# Mutations in a minibinder against a Metabacillus DUF3219 family protein

A binding site rich in tyrosine poses a mixed chemical problem: each ring offers a nonpolar face to cover and a hydroxyl that needs water or a hydrogen-bond partner. The target here, a DUF3219 family protein from Metabacillus, presented several tyrosines among threonines and other polar residues. All structures and outcomes below were computed by structure prediction, and none was measured.

Target sequence: MKMINEIIINDTILPIKDYKQDGKAGKLQISVKFNVSSDQYHDMTTMLYKDKFSIKVPQKNLLFEAKITQYATSITNLYKKEQVGVFKVTFTER

Starting binder, 94 residues: NEEEEEELFKRAFEIMKKLAKDEPDLEEIRKELIQLIKIMIKYLSEKGLDDYAAFLEDIGKRARRAEDKVSFAIMLNAVLYAFFSAVEELKKQQ

Backbone model:
Amino acid sequence: MKMINEIIINDTILPIKDYKQDGKAGKLQISVKFNVSSDQYHDMTTMLYKDKFSIKVPQKNLLFEAKITQYATSITNLYKKEQVGVFKVTFTER
Amino acid sequence: NEEEEEELFKRAFEIMKKLAKDEPDLEEIRKELIQLIKIMIKYLSEKGLDDYAAFLEDIGKRARRAEDKVSFAIMLNAVLYAFFSAVEELKKQQ
Repeated sequence: MKMINEIIINDTILPIKDYKQDGKAGKLQISVKFNVSSDQYHDMTTMLYKDKFSIKVPQKNLLFEAKITQYATSITNLYKKEQVGVFKVTFTER
Repeated sequence: NEEEEEELFKRAFEIMKKLAKDEPDLEEIRKELIQLIKIMIKYLSEKGLDDYAAFLEDIGKRARRAEDKVSFAIMLNAVLYAFFSAVEELKKQQ
């Protein structure tokens, strides 16, 4: 019922289709899945290349600084023009 | 040329397959990624795409220091899609 459907990464609003929250050793962890169209792969992977992230989850009133601790993509063919890649990323509180 | 570009993409995907294993050989992956990056930088610099080449140079520096699977996944995806975007830009110059 309570669908978390967006996350804000360094002021970029990102629609997401999965959300999982965890707290290990007193540190917040957020795992998300989101779709990226093929014409935005470079912009997305460049944004995710950064060392640290300001993560906001407005629907949960969360704001924290994070690093990426899990990263996977579904992309297998670069030349499929209408391809939608699925990114799975875990942000862990610094 | 297109044949050189396709070979470099093929090498990037082969590294991705190795990294996806349960216990990847990270030293093998580091060497292959750095070698791939060097070749891509030379290719892009020769074609005047210096901003892309500089981005790849930064990734190469980080690849020498990286020590975990997630770091390599982030770097490899950033390399792959920066190179793809650069190649698409070259096609527009024709």

The binder met the target mainly through its third and fourth helices, assisted by the first. Each variant was built from and compared with the best design so far, and its mutations were kept only if it was predicted to do better. Residues belong to the binder unless marked as the target's.

## Aspartate in place of Asn77, valine in place of Ala78, leucine in place of Phe84

On helix 4, Asn77 touched target Tyr71, Ala78 target Tyr49, and Phe84 target Leu78 and Tyr79. The variant was computed to be unfavorable. Asp77 hydrogen-bonded to target Tyr71 and Val78 reached target Thr45, but Leu84 lost target Tyr79. Helix 3 also lost two hydrogen bonds to target Tyr49, perhaps outweighing the gains.

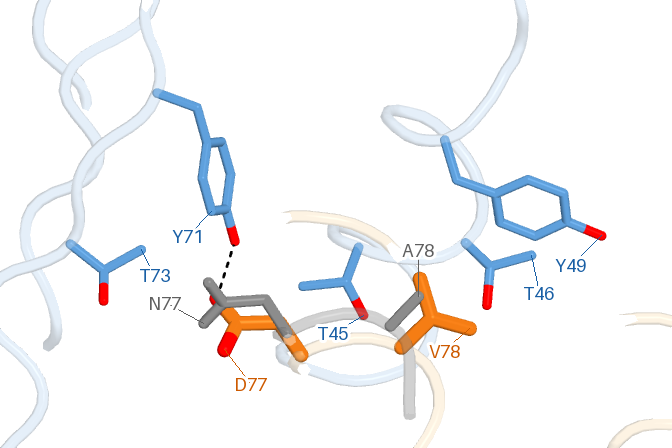
Aspartate in place of Asn77 and valine in place of Ala78, with old side chains gray, new ones orange, and target residues, including Thr45, Tyr49 and Tyr71, blue. Each close-up shows one of several predicted models, with close polar atoms joined by dashes; the text goes by what most predictions agree on, which may be fewer bonds.

## Isoleucine in place of Val70, valine in place of Ala82

Val70 lay against target strand residues Ile68 and Thr69, while Ala82 grazed target His42. Enlarging both was predicted to be severely damaging. No reliable binding mode emerged, leaving the cause unclear.

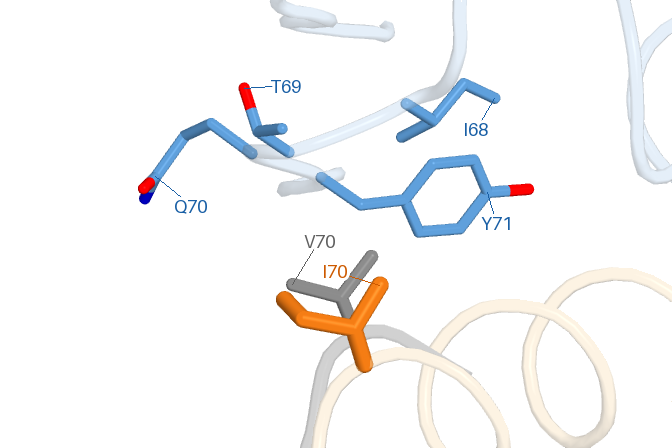
Isoleucine in place of Val70, near target Ile68 and Thr69.

## Tryptophan in place of Phe55, proline in place of Ala73

Phe55, on helix 3, covered target His42, Thr46 and Tyr49; Ala73 brushed target Tyr71. This pair was expected to reduce affinity greatly. Trp55 held no stable contact, and Pro73, although touching target Tyr71, may have strained helix 4.

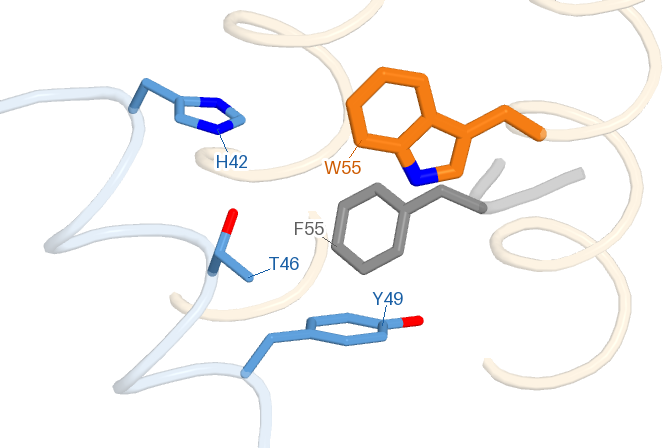
Tryptophan in place of Phe55, with target His42, Thr46 and Tyr49.

## Valine in place of Ile59, tyrosine in place of Arg62, leucine in place of Phe84

Ile59 and Arg62 both packed against and hydrogen-bonded to target Tyr49, and Arg62 formed a salt bridge with target Asp51. Phe84 covered target Leu78 and Tyr79. The combination was computed to be strongly unfavorable. Both hydrogen bonds vanished, and Leu84 kept only target Leu78. Neutral Tyr62 probably substituted poorly for arginine, even though Arg65 took over the salt bridge.

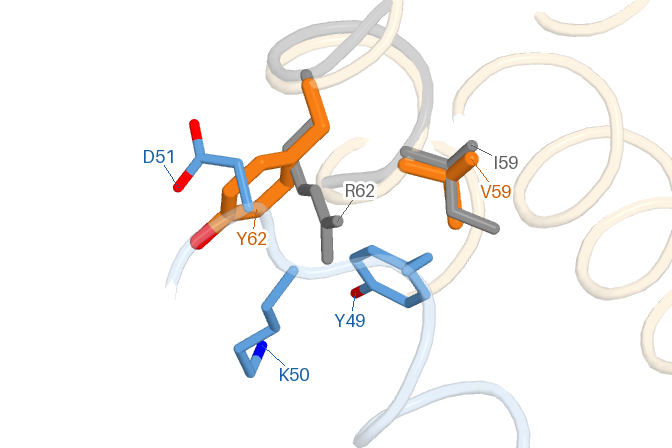
Tyrosine in place of Arg62 and valine in place of Ile59, near target Tyr49 and Asp51, with the old binder superposed on the new pose.

## Glutamine in place of Arg62, leucine in place of Ile74

Arg62 held target Tyr49 and Asp51, and Ile74 sat among target Tyr49, Ile68 and Tyr71. A large loss of affinity was predicted. With no dependable pose, the effects of lost charge and altered branching could not be separated.

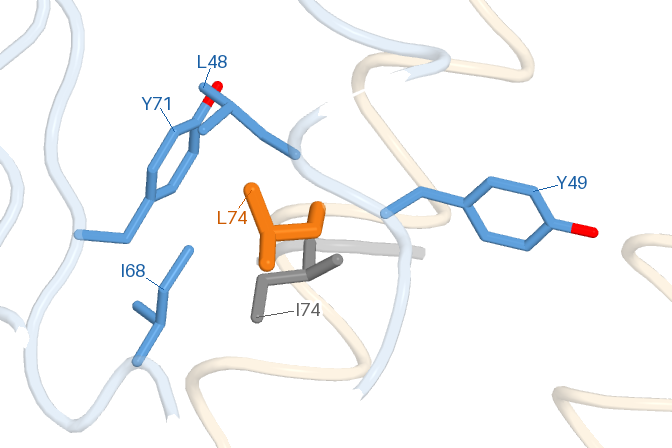
Leucine in place of Ile74, among target Tyr49, Ile68 and Tyr71.

## Leucine in place of Phe13, aspartate in place of Asn77, serine in place of Tyr81, leucine in place of Phe84

Phe13, Tyr81 and Phe84 all touched target Leu78, Tyr81 also spanning target Tyr41, His42, Thr45 and Ile75. Asn77 met target Tyr71. The variant was predicted to be advantageous and became the best design so far.

Asp77 now hydrogen-bonded to both target Tyr41 and Tyr71, Ser81 bonded to target Thr45, and both leucines met target Tyr79. Asp77 and Leu84 had appeared in an unfavorable variant that retained Tyr81, so removing that ring may have let the carboxylate reach a second hydroxyl.

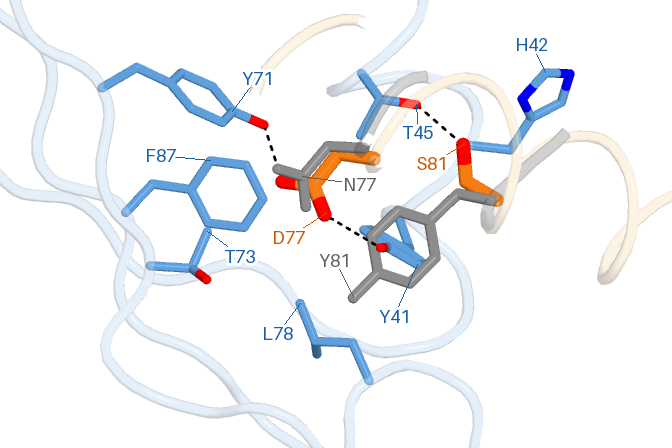
Serine in place of Tyr81 and aspartate in place of Asn77, with target Tyr41, Thr45 and Tyr71.

## Methionine in place of Phe55, arginine in place of Asp77

Phe55 rested on the target helix bearing Tyr49, and Asp77 bridged target Tyr41 and Tyr71. Replacing them was computed to be highly unfavorable. Met55 only skimmed target His42, while Arg77 bonded to target Thr73, apparently a poor exchange for two tyrosine hydroxyls.

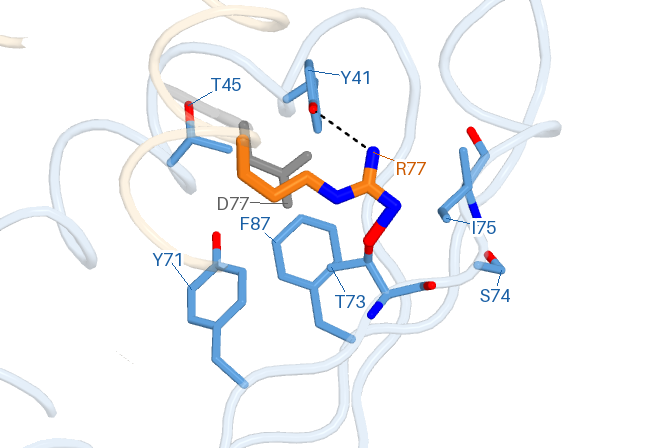
Arginine in place of Asp77, near target Tyr41, Tyr71 and Thr73.

## Glutamate in place of Phe55, tyrosine in place of Asp58, leucine in place of Ser81

Phe55 packed against target Tyr49, Asp58 hydrogen-bonded to it, and Ser81 bonded to target Thr45. These mutations were expected to reduce affinity sharply. Glu55 bonded to target His42 and Thr46 but left target Tyr49, against which Tyr58 merely packed. Leu81 reached target Leu78, and its bulk possibly explained why Asp77 lost its bond to target Tyr41.

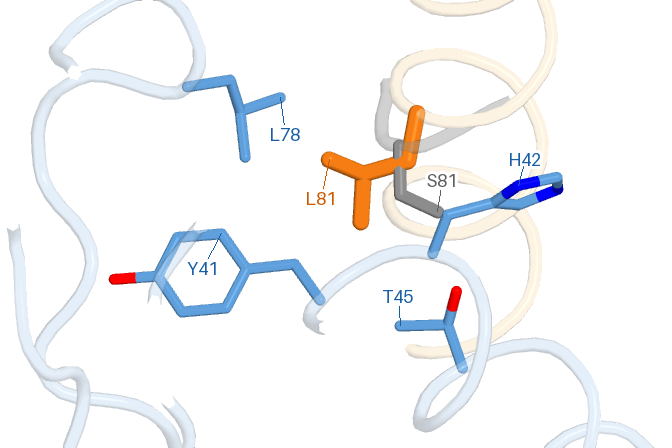
Leucine in place of Ser81, with target Tyr41, Thr45 and Leu78.

## Valine in place of Ala78, threonine in place of Ala82

Ala78 scarcely reached target Thr45 and Tyr49, or Ala82 target His42. The pair was computed to be favorable and was carried forward. Val78 and Thr82 packed against those same residues, suggesting that modest enlargement filled spare space. Val78 had earlier appeared in an unfavorable variant, so its benefit may have depended on its neighbors.

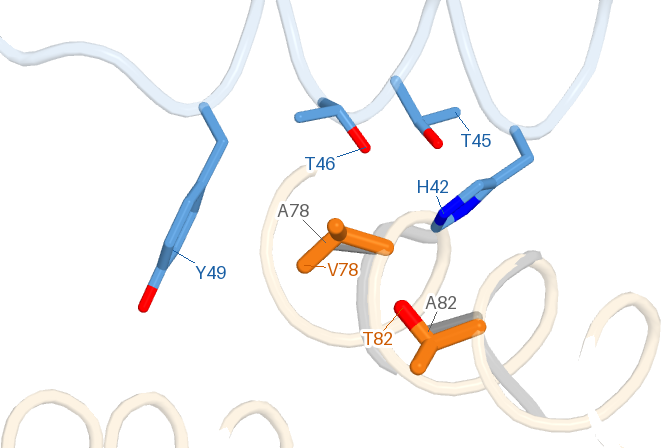
Valine in place of Ala78 and threonine in place of Ala82, facing target His42, Thr45 and Tyr49.

## Glycine in place of Lys21, arginine in place of Lys31, valine in place of Ile34

Lys21, in a loop, and Lys31 and Ile34, on helix 2, made no lasting target contact. The mutations were predicted to be tolerated, with essentially no change, and were not kept. The replacements likewise stayed off the interface.

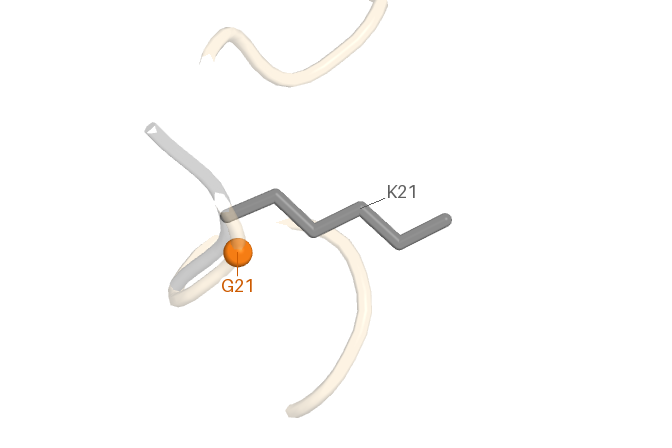
Glycine in place of Lys21, with no target residue close enough to draw.

## Lysine in place of Arg62, tyrosine in place of Ser81

Arg62 engaged target Tyr49 and Asp51; Ser81 hydrogen-bonded to target His42 and Thr45. This variant was predicted to be very damaging. Despite its charge, Lys62 kept only packing against target Tyr49. Tyr81 regained target Leu78, but Asp77 lost target Tyr41, again suggesting crowding.

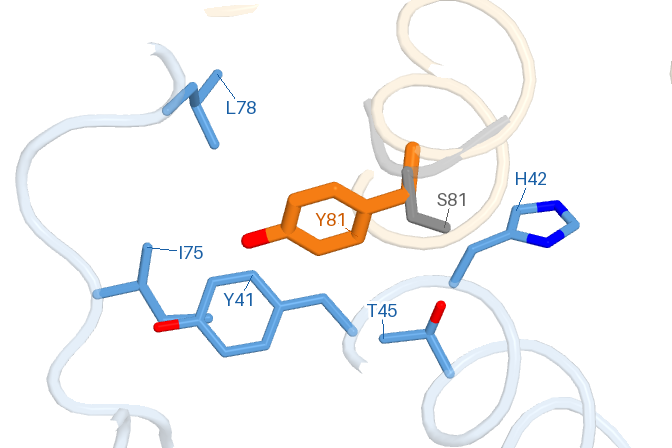
Tyrosine in place of Ser81, with target Tyr41, His42 and Leu78.

## Phenylalanine in place of Ala73, methionine in place of Ile74, histidine in place of Ser81

Ala73 and Ile74 flanked target Tyr71, and Ser81 bonded to target His42 and Thr45. Affinity was expected to fall steeply. The complex could not be modelled with confidence, so no contact accounted for the result.

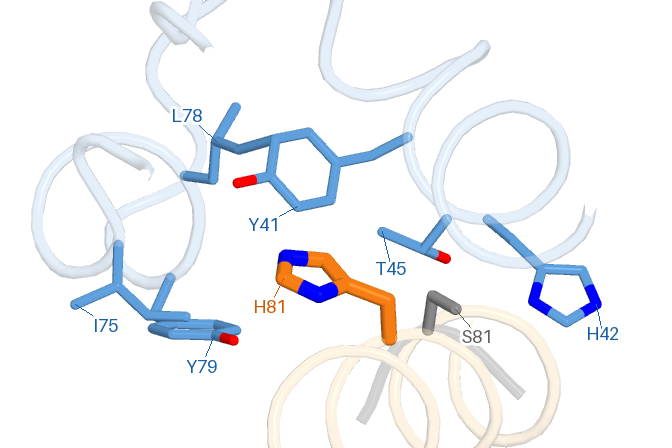
Histidine in place of Ser81, near target Tyr41, His42 and Thr45.

## Lysine in place of Arg62, phenylalanine in place of Leu80, alanine in place of Ser81, proline in place of Leu84

Arg62 paired with target Asp51, while Leu80, Ser81 and Leu84 surrounded target Tyr41. The set was computed to be markedly unfavorable. Phe80 kept target Tyr41, but Lys62 again missed the salt bridge, Ala81 lacked a hydroxyl to bond with, and Pro84 may have distorted the helix.

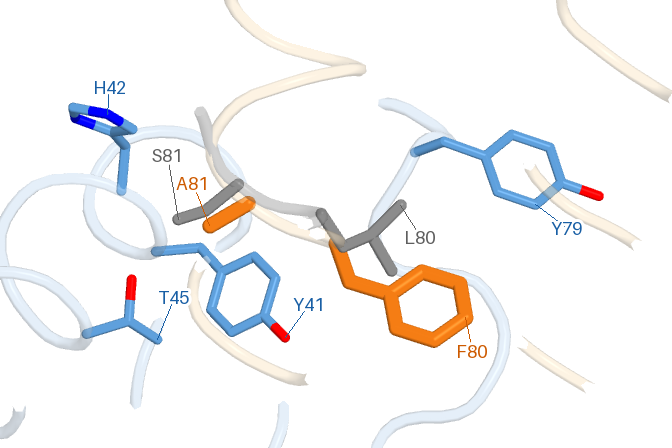
Alanine in place of Ser81 and phenylalanine in place of Leu80, beside target Tyr41 and Thr45.

## Alanine in place of Leu13, tryptophan in place of Leu84

Both leucines touched target Tyr79, and Leu84 also met target Tyr41. The change was predicted to be damaging. Trp84 spread over target Ser38 and loop residues Tyr79 to Lys81, bonding to the backbone, but left target Tyr41. Ala13 lost contact, presumably being too short.

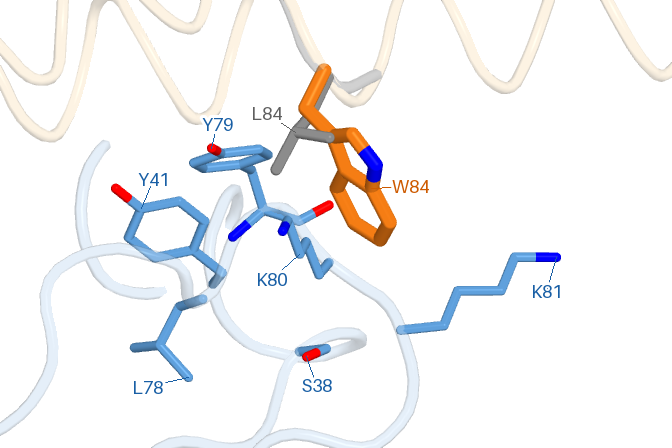
Tryptophan in place of Leu84, near target Ser38, Tyr79 and Lys81.

## Arginine in place of Phe9, isoleucine in place of Leu13, arginine in place of Ile59, tyrosine in place of Ala73

Phe9 and Leu13 met target Tyr79, Ile59 target Tyr49, and Ala73 target Tyr71. Together the mutations were expected to reduce affinity substantially. Each replacement kept its partner, and Tyr73 bonded to the backbone of target Thr73. However, Arg62 lost its hydrogen bond and salt bridge, perhaps disturbed by nearby Arg59.

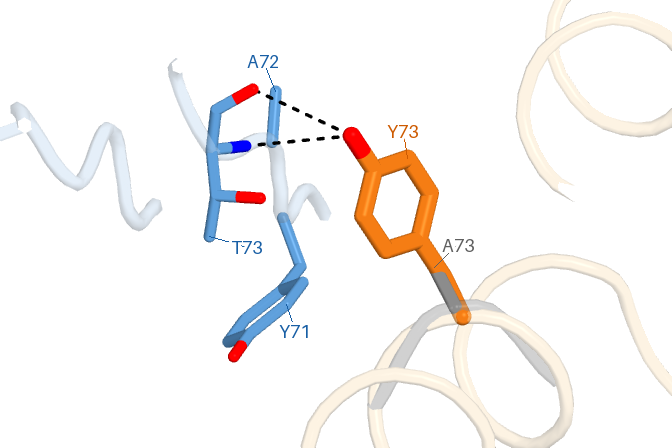
Tyrosine in place of Ala73, along target Tyr71, Ala72 and Thr73.

## Threonine in place of Ile15, valine in place of Ile59, valine in place of Ser85

Ile15 lay outside the interface, Ile59 touched target Tyr49, and Ser85 touched target His42. The variant was expected to enhance affinity and became the best design so far. Both valines retained those partners, Thr15 made no steady contact, and Thr82 took over from Ser81 in bonding to target His42. These small shifts did not clearly explain the gain.

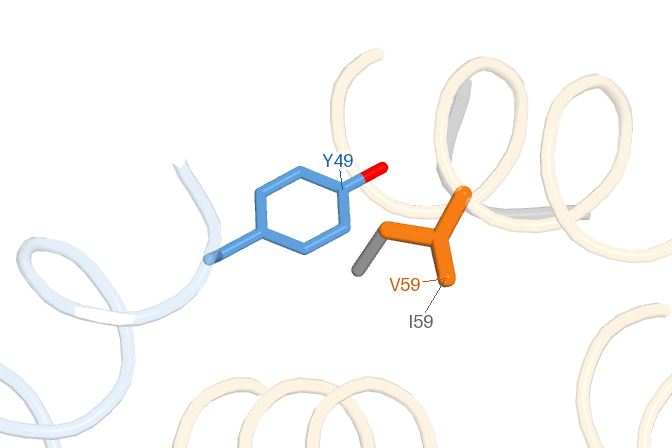
Valine in place of Ile59, beside target Tyr49.

## Isoleucine in place of Leu13, isoleucine in place of Arg62, tyrosine in place of Leu80

Leu13 contacted target Tyr79, Arg62 target Tyr49 and Asp51, and Leu80 target Tyr41. The result was computed to be strongly unfavorable. Packing persisted, and Tyr80 added target Tyr79, but Ile62 could form neither of arginine's polar interactions and Asp58 lost its bond to target Tyr49. Those losses probably dominated.

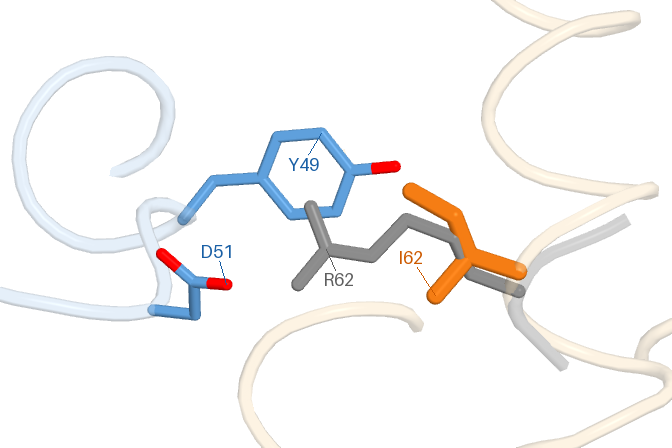
Isoleucine in place of Arg62, near target Tyr49 and Asp51.

## What the predictions favored

The best design overall was the variant that introduced Thr15, Val59 and Val85, inheriting Leu13, Asp77, Val78, Ser81, Thr82 and Leu84. Its interface was modelled with confidence, and it was predicted to bind far better than the starting design.

Final sequence: NEEEEEELFKRALETMKKLAKDEPDLEEIRKELIQLIKIMIKYLSEKGLDDYAAFLEDVGKRARRAEDKVSFAIMLDVVLSTFLVAVEELKKQQ

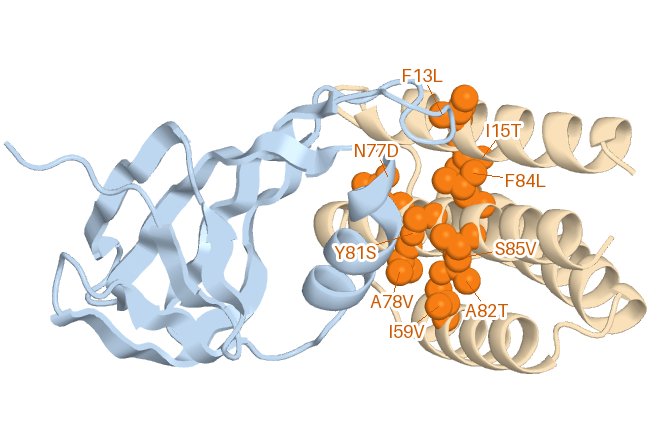
The final complex, with the target pale blue, the binder pale orange and side chains that differ from the start as orange spheres.

The predictions favored surrounding target Tyr49 with nonpolar Phe55, Val59, Ile74 and Val78, with hydrogen bonds from Asp58 and Arg62, the latter also pairing with target Asp51. They favored a carboxylate at position 77 between target Tyr41 and Tyr71, and small hydroxyl-bearing residues at 81 and 82 for target Thr45 and His42. Nonpolar side chains completed the interface: Val70 at target Ile68, Leu80 at target Tyr41, Val85 at target His42, and Phe9, Leu13 and Leu84 at target Tyr79.

The predictions disfavored replacing Arg62, even with lysine, replacing Phe55 or Ile74, adding bulk at 73 or 81, and putting proline in helix 4. Because every variant combined mutations, these preferences remained inferences.